Q: How does a nanobody grip a site where greasy side chains lie among acidic ones and exposed loop backbone? The target is a DUF6894 domain-containing protein from Methylobacterium.

Target: MARYFFDVHEAHSSIIDHEGVDCAEVSAVSEEALRALCEIAIDNPRKYLDQKLRIIVRDPGDEVVVTASLGLSLAWHAEDADARAA

Starting nanobody: DVQLVESGGGLVQPGGSLRLSCAASGFLFGLSSMGWFRQAPGKEREFIGAISGDGSRTFYAISEKGRFTISRDNSKNTLYLQMNSLRPEDTAVYYCAKLHFFLNRQVSDIVYWGQGTLVTVSS

Computed backbone of the complex, before any changes:
């Protein structure tokens, strides 16, 4: 059991975790980071077409142990360029 | 248009129990982690606990020592807080909040709050 800190980074803002969460294993830490990325993105998916969302997890010694990121892409498939220009 | 409306607060005697409700609208409630917070007179708003969107995961502040239980009913878009063994120190305004993600409990990071419901514990 160790305490981990989940920092959230976007293109022009950061949310630094000062409180931390106790986790039994490092594998649980990576699963939590992945879940958090998905949960944040689902509230505003289009925001992450133009920027990456990153979570950086730090251990009690302030060492980065997990970095996870999410970006989305969307492409319209039309037979001519009109859909792209609109 | 996220709306959160707490209810169920009131006066209760020490040792008593109370169940708070939070009616939610304007977002995908069943996909969103939710939290309960409280603010006692003269104190800062503090975290009580959180619950994941599907209700399968809960996380509580250690100071509650198992007296409080968070639950949700996604068919009714409602979040609950069951409070047992109430003490005068539990007197506060209780707030529900939509969390950015399950582990997000820092008050400064939270945008969507209810108006609060007052719980008074006294003889």
């Amino acid at each position: 059991m160790a305490r981990y800190f989940f920092d959230v980074h976007e293109a022009h803002s950061s949310i630094i975790d000062h409180e931390g969460v106790d986790c039994a294993e490092v594998s649980a830490v990576s699963e939590e980071a992945l879940r958090a990325l998905c949960e944040i993105a689902i509230d505003n998916p289009r925001k992450y077409l133009d920027q990456k969302l990153r979570i950086i997890v730090r251990d009690p010694g302030d060492e980065v142990v997990v970095t996870a990121s999410l970006g989305l892409s969307l492409a319209w498939h039309a037979e001519d360029a009109d859909a792209r220009a609109a | 248009d996220v709306q959160l409306v707490e209810s169920g607060g009131g006066l209760v005697q020490p040792g008593g129990s109370l169940r708070l409700s939070c009616a939610a609208s304007g977002f995908l409630f069943g996909l969103s982690s939710m939290g309960w917070f409280r603010q006692a007179p003269g104190k800062e708003r503090e975290f009580i606990g959180a619950i994941s969107g599907d209700g399968s995961r809960t996380f509580y502040a250690i100071s509650e020592k198992g007296r409080f239980t968070i639950s949700r009913d996604n068919s009714k878009n409602t979040l609950y807080l069951q409070m047992n063994s109430l003490r005068p120190e539990d007197t506060a305004v209780y707030y529900c909040a939509k969390l950015h993600f399950f582990l997000n409990r820092q008050v400064s990071d939270i945008v969507y709050w209810g108006q609060g419901t007052l719980v008074t514990v006294s003889s």

A: It must cover the greasy parts without leaving buried polar groups unpaired. All structures and binding effects here are computed, not measured. Numbering runs sequentially along each chain, without an antibody scheme. Each round alters the baseline, the best binder so far.

Q: The first round swaps leucine 31 to isoleucine and histidine 100 to threonine. Leu31, in CDR1, grazes target Glu39 and Ile42; His100, in CDR3, rests on target Ile40. Does predicted binding go down?

A: Yes, it goes down. Ile31 meets target Ile42 and Thr100 still touches Ile40, but binder Gln106 stops packing against target Glu19. Neither swap can be blamed alone.

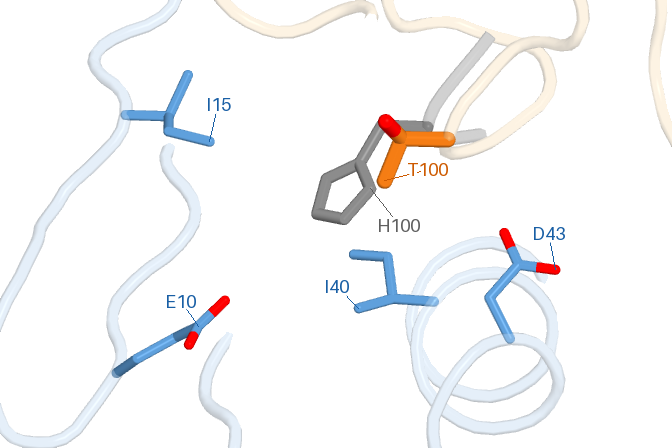
Histidine 100 to threonine, old side chain gray and new orange, with target Glu10, Ile15, Ile40 and Asp43 in blue. Here and below, any dashes link polar atoms that lie close in one sampled model; only those that persist from model to model count as bonds in the text.

Q: Describe the affinity change from histidine 100 to methionine, at that same Ile40 contact.

A: Predicted affinity rises, making this the baseline. Met100 touches both target Ile15 and Ile40, so a long nonpolar chain probably suits this patch.

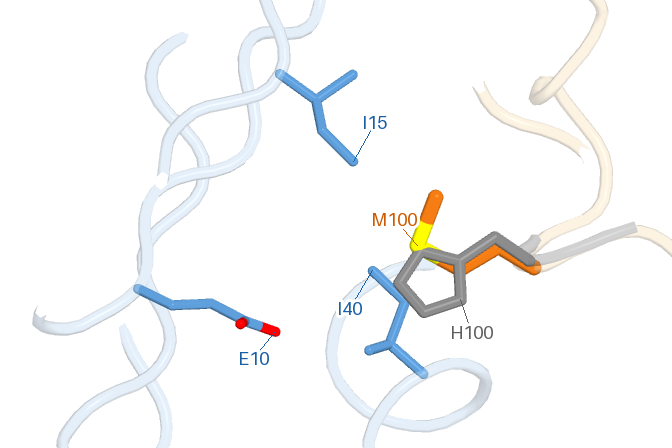
Histidine 100 to methionine, with target Glu10, Ile15 and Ile40.

Q: What does valine 111 to phenylalanine do? This CDR3 residue has no stable target contact.

A: It strengthens predicted binding and is kept. Phe111 makes no lasting contact either, though binder Arg105 gains a salt bridge to target Asp17. The effect may be indirect, through loop shape.

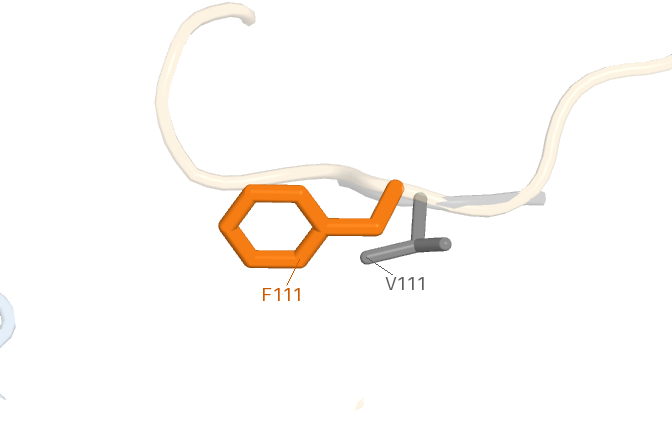
Valine 111 to phenylalanine, with no target residue close by.

Q: Ser33, in CDR1, hydrogen-bonds to target Glu39 through backbone and side chain. Does binding drop with serine 33 to arginine?

A: Yes, predicted binding drops sharply. Arg33 lies against Glu39 and forms a salt bridge to target Asp43, which apparently cannot repay the lost hydrogen bonds.

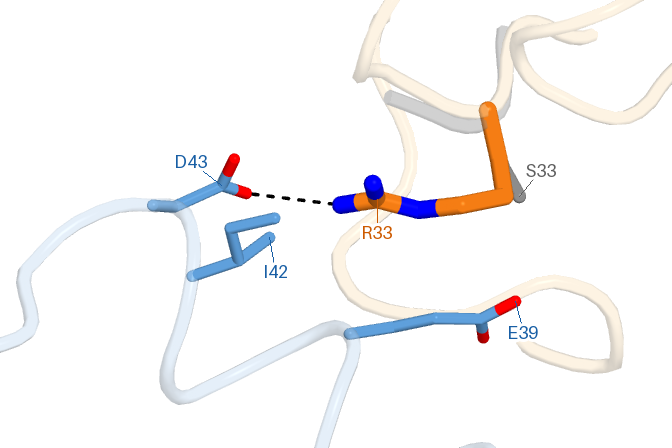
Serine 33 to arginine, with target Glu39, Ile42 and Asp43.

Q: How does affinity change with leucine 99 to valine, a CDR3 position without steady target contact?

A: Predicted affinity falls. Val99 also stays off the target, while binder Arg105 loses its bridge to target Asp17. Leucine may support the loop from within.

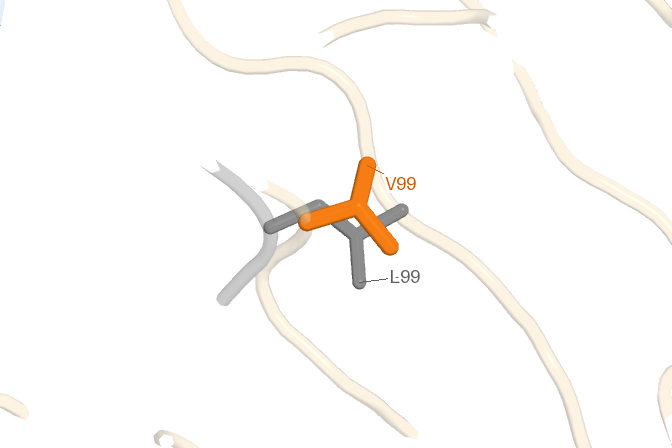
Leucine 99 to valine, with no target residue close by.

Q: Gln106, in CDR3, hydrogen-bonds to the backbone of target Ile16, His18 and Glu19, and lies against Asp17 and Glu19. What does glutamine 106 to tyrosine do?

A: It greatly weakens modelled binding. Tyr106 merely leans on target His18. Glutamine's amide both donates and accepts hydrogen bonds, in a geometry the ring probably cannot copy.

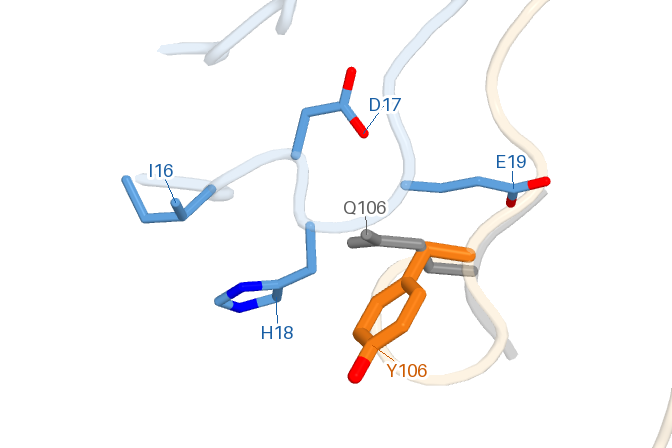
Glutamine 106 to tyrosine, with target Ile16, Asp17, His18 and Glu19.

Q: Arg57, in CDR2, forms a salt bridge with target Glu32 near the like-charged Arg35, and binder Met100 now rests on target Ile15. Do arginine 57 to tyrosine and methionine 100 to serine lower binding?

A: Yes, predicted binding falls steeply. The binder cannot be placed reliably, so its new contacts are unknown. Losing a charge pair and a nonpolar contact together may be too much.

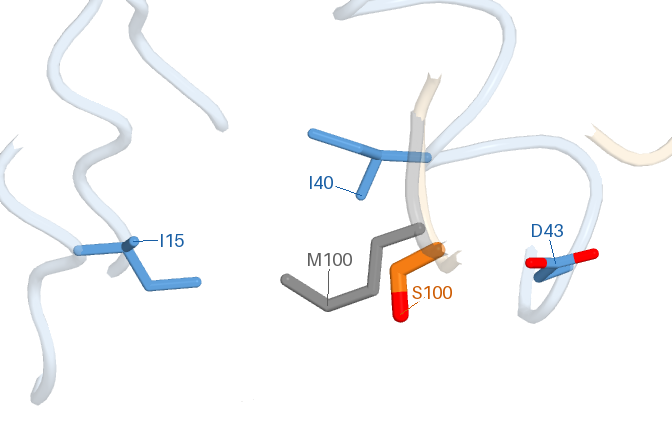
Methionine 100 to serine, with target Ile15, Ile40 and Asp43.

Q: Phe101, in CDR3, nestles among target Val8, Ala36, Glu39 and Ile40. Describe the effect of phenylalanine 101 to glycine.

A: Predicted affinity plunges, and no trustworthy arrangement emerges. The ring likely anchors the binder between the target's strand and helix; glycine removes it and may loosen the loop.

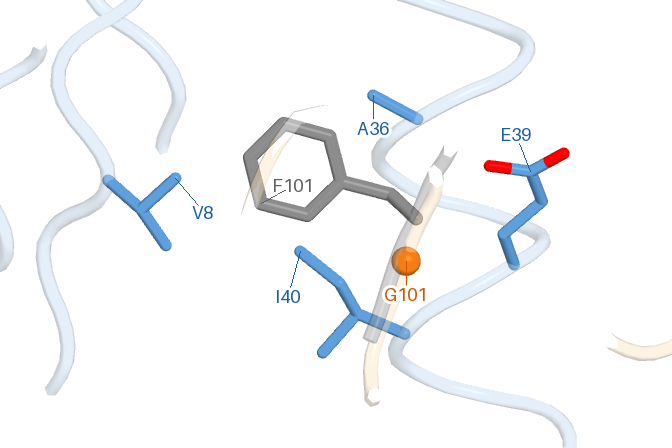
Phenylalanine 101 to glycine, with target Val8, Ala36, Glu39 and Ile40.

Q: What does glutamine 106 to lysine do, where the amide holds the target's loop backbone?

A: It weakens expected binding severely. Lys106 finds no stable partner, despite target Asp17 and Glu19. Backbone hydrogen bonding seems to matter more here than opposite charge.

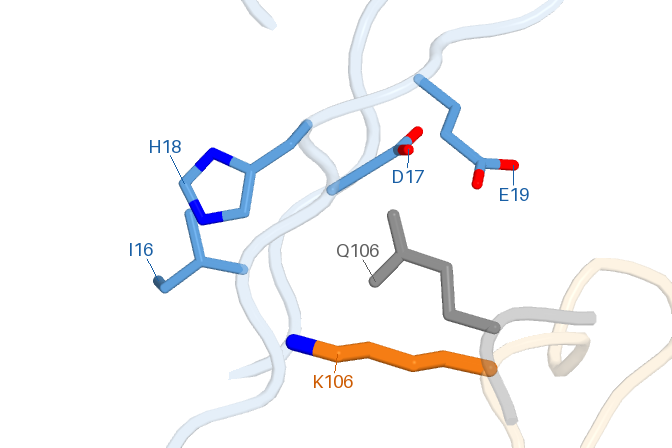
Glutamine 106 to lysine, with target Ile16, Asp17, His18 and Glu19.

Q: Ser32, in CDR1, only brushes target Glu39 and Asp43. Does serine 32 to histidine reduce binding?

A: Yes, predicted binding goes down. His32 presses on target Asp43 and hydrogen-bonds to it, so the contacts do not explain the loss.

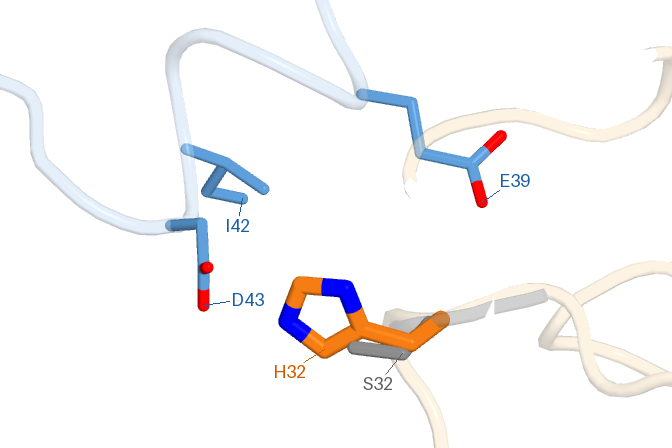
Serine 32 to histidine, with target Glu39, Ile42 and Asp43.

Q: Binder Arg57 pairs with target Glu32; binder Arg105 pairs with target Asp17 and Glu19 and hydrogen-bonds to Gly20's backbone. How does affinity respond to arginine 57 to serine plus arginine 105 to tyrosine?

A: Predicted affinity falls a long way. Ser57 loses steady contact, while Tyr105 keeps the Gly20 bond and lies on target Glu19 and Val21. Binder Gln106 loses its bonds to target His18 and Glu19. The missing salt bridges plausibly contribute, but neither swap is isolated.

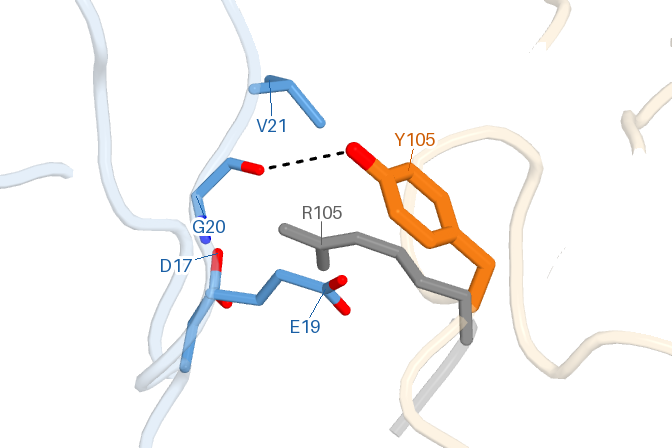
Arginine 105 to tyrosine, with target Asp17, Glu19, Gly20 and Val21.

Q: Asp109, in CDR3, sits against target Ile15. What does aspartate 109 to glutamate do?

A: It weakens predicted binding. Glu109 still touches Ile15, but binder Arg105 loses its bridge to target Asp17. Perhaps the longer acid disturbs its neighbors.

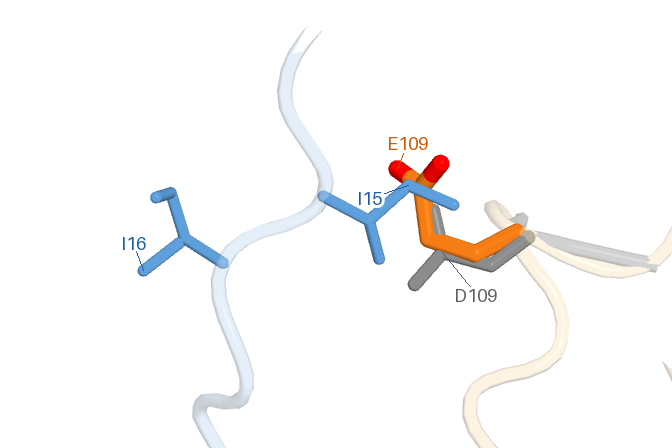
Aspartate 109 to glutamate, with target Ile15 and Ile16.

Q: Does binding decline with leucine 28 to threonine plus aspartate 109 to serine? Leu28, in CDR1, has no lasting target contact, and Asp109 touches target Ile15.

A: No, predicted binding goes up instead, and both swaps join the baseline. Thr28 stays clear, and Ser109 skims target Ile15 and Ile16. Binder Phe101 now reaches target Phe6, and binder Phe111 reaches Ile15, although Arg105 lets go of target Asp17 and Gly20. Closer aromatic packing may explain the gain, which cannot be assigned to either swap.

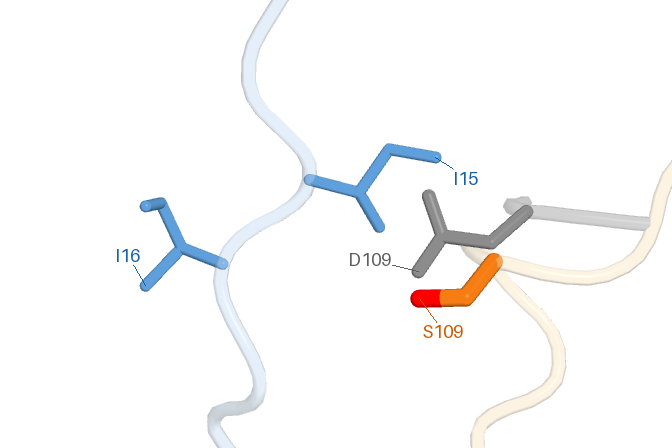
Aspartate 109 to serine, with target Ile15 and Ile16.

Q: Leu103, in CDR3, covers target Phe6, Val21 and Glu32. Describe the change from leucine 103 to glycine.

A: Predicted affinity falls. Gly103 only grazes Val21, probably leaving that nonpolar surface uncovered.

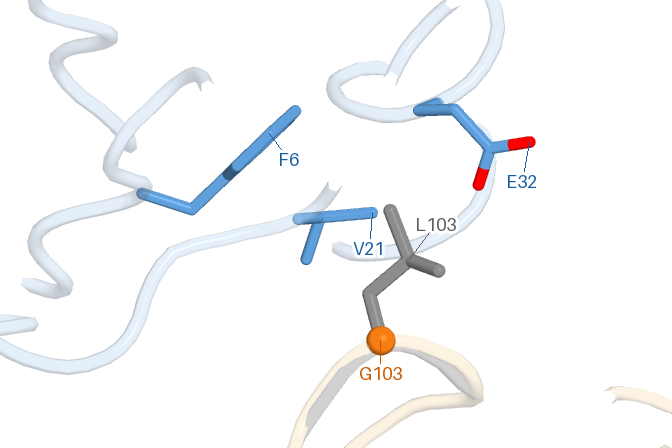
Leucine 103 to glycine, with target Phe6, Val21 and Glu32.

Q: What does methionine 100 to lysine do, where methionine meets target Ile15?

A: It weakens computed binding. Lys100 keeps that contact, but binder Phe101 leaves target Phe6 and binder Phe111 leaves Ile15. Length alone seems insufficient when the tip is charged.

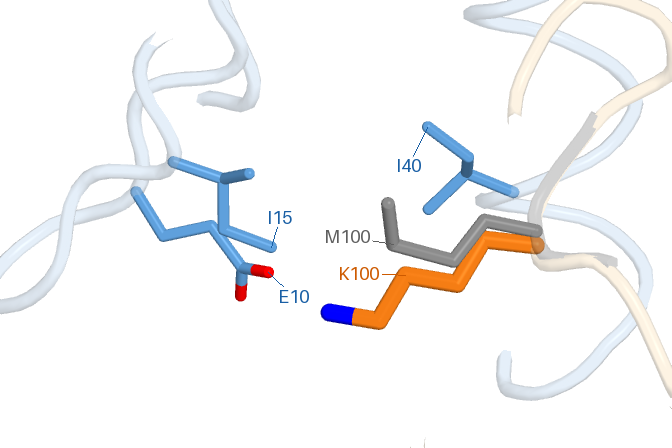
Methionine 100 to lysine, with target Glu10, Ile15 and Ile40.

Q: Does binding go down with serine 33 to histidine, where serine hydrogen-bonds to target Glu39?

A: Yes, predicted binding goes far down. His33 touches Glu39 without those bonds, and binder Leu31 slips off target Ile42, although binder Arg57 gains a bridge to Glu39. As with arginine, bulk probably spoils a close fit.

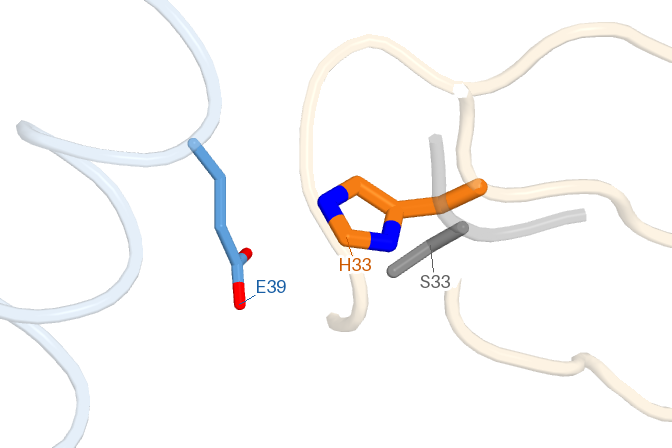
Serine 33 to histidine, with target Glu39.

Q: Which design comes out best?

A: The one combining leucine 28 to threonine, histidine 100 to methionine, aspartate 109 to serine and valine 111 to phenylalanine. It is predicted to bind far better than the start, with a confidently modelled interface.

Its sequence: DVQLVESGGGLVQPGGSLRLSCAASGFTFGLSSMGWFRQAPGKEREFIGAISGDGSRTFYAISEKGRFTISRDNSKNTLYLQMNSLRPEDTAVYYCAKLMFFLNRQVSSIFYWGQGTLVTVSS

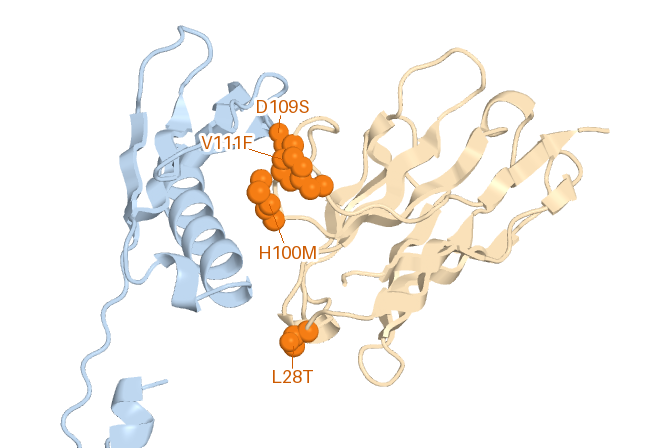
The whole final complex, target pale blue and binder pale orange, with side chains that differ from the start as orange spheres.

Q: What does this target want from a binder?

A: The predictions favor a nonpolar CDR3 core: an aromatic ring at 101 against target Phe6, Val8 and the helix, leucine at 103 over target Phe6 and Val21, and Met100 and Phe111 on target Ile15. Around it they favor precise hydrogen bonds, from a small serine at 33 to target Glu39 and from glutamine at 106 to the target's loop backbone. Binder Arg57 and Lys98 pair with target Glu32 and Asp43, though neither is tested alone.

They disfavor bulk at binder positions 32 and 33, glycine at 101 or 103, lysine at 100, tyrosine or lysine at 106, a longer acid at 109, and valine at 99, even though that position has no steady contact with the target.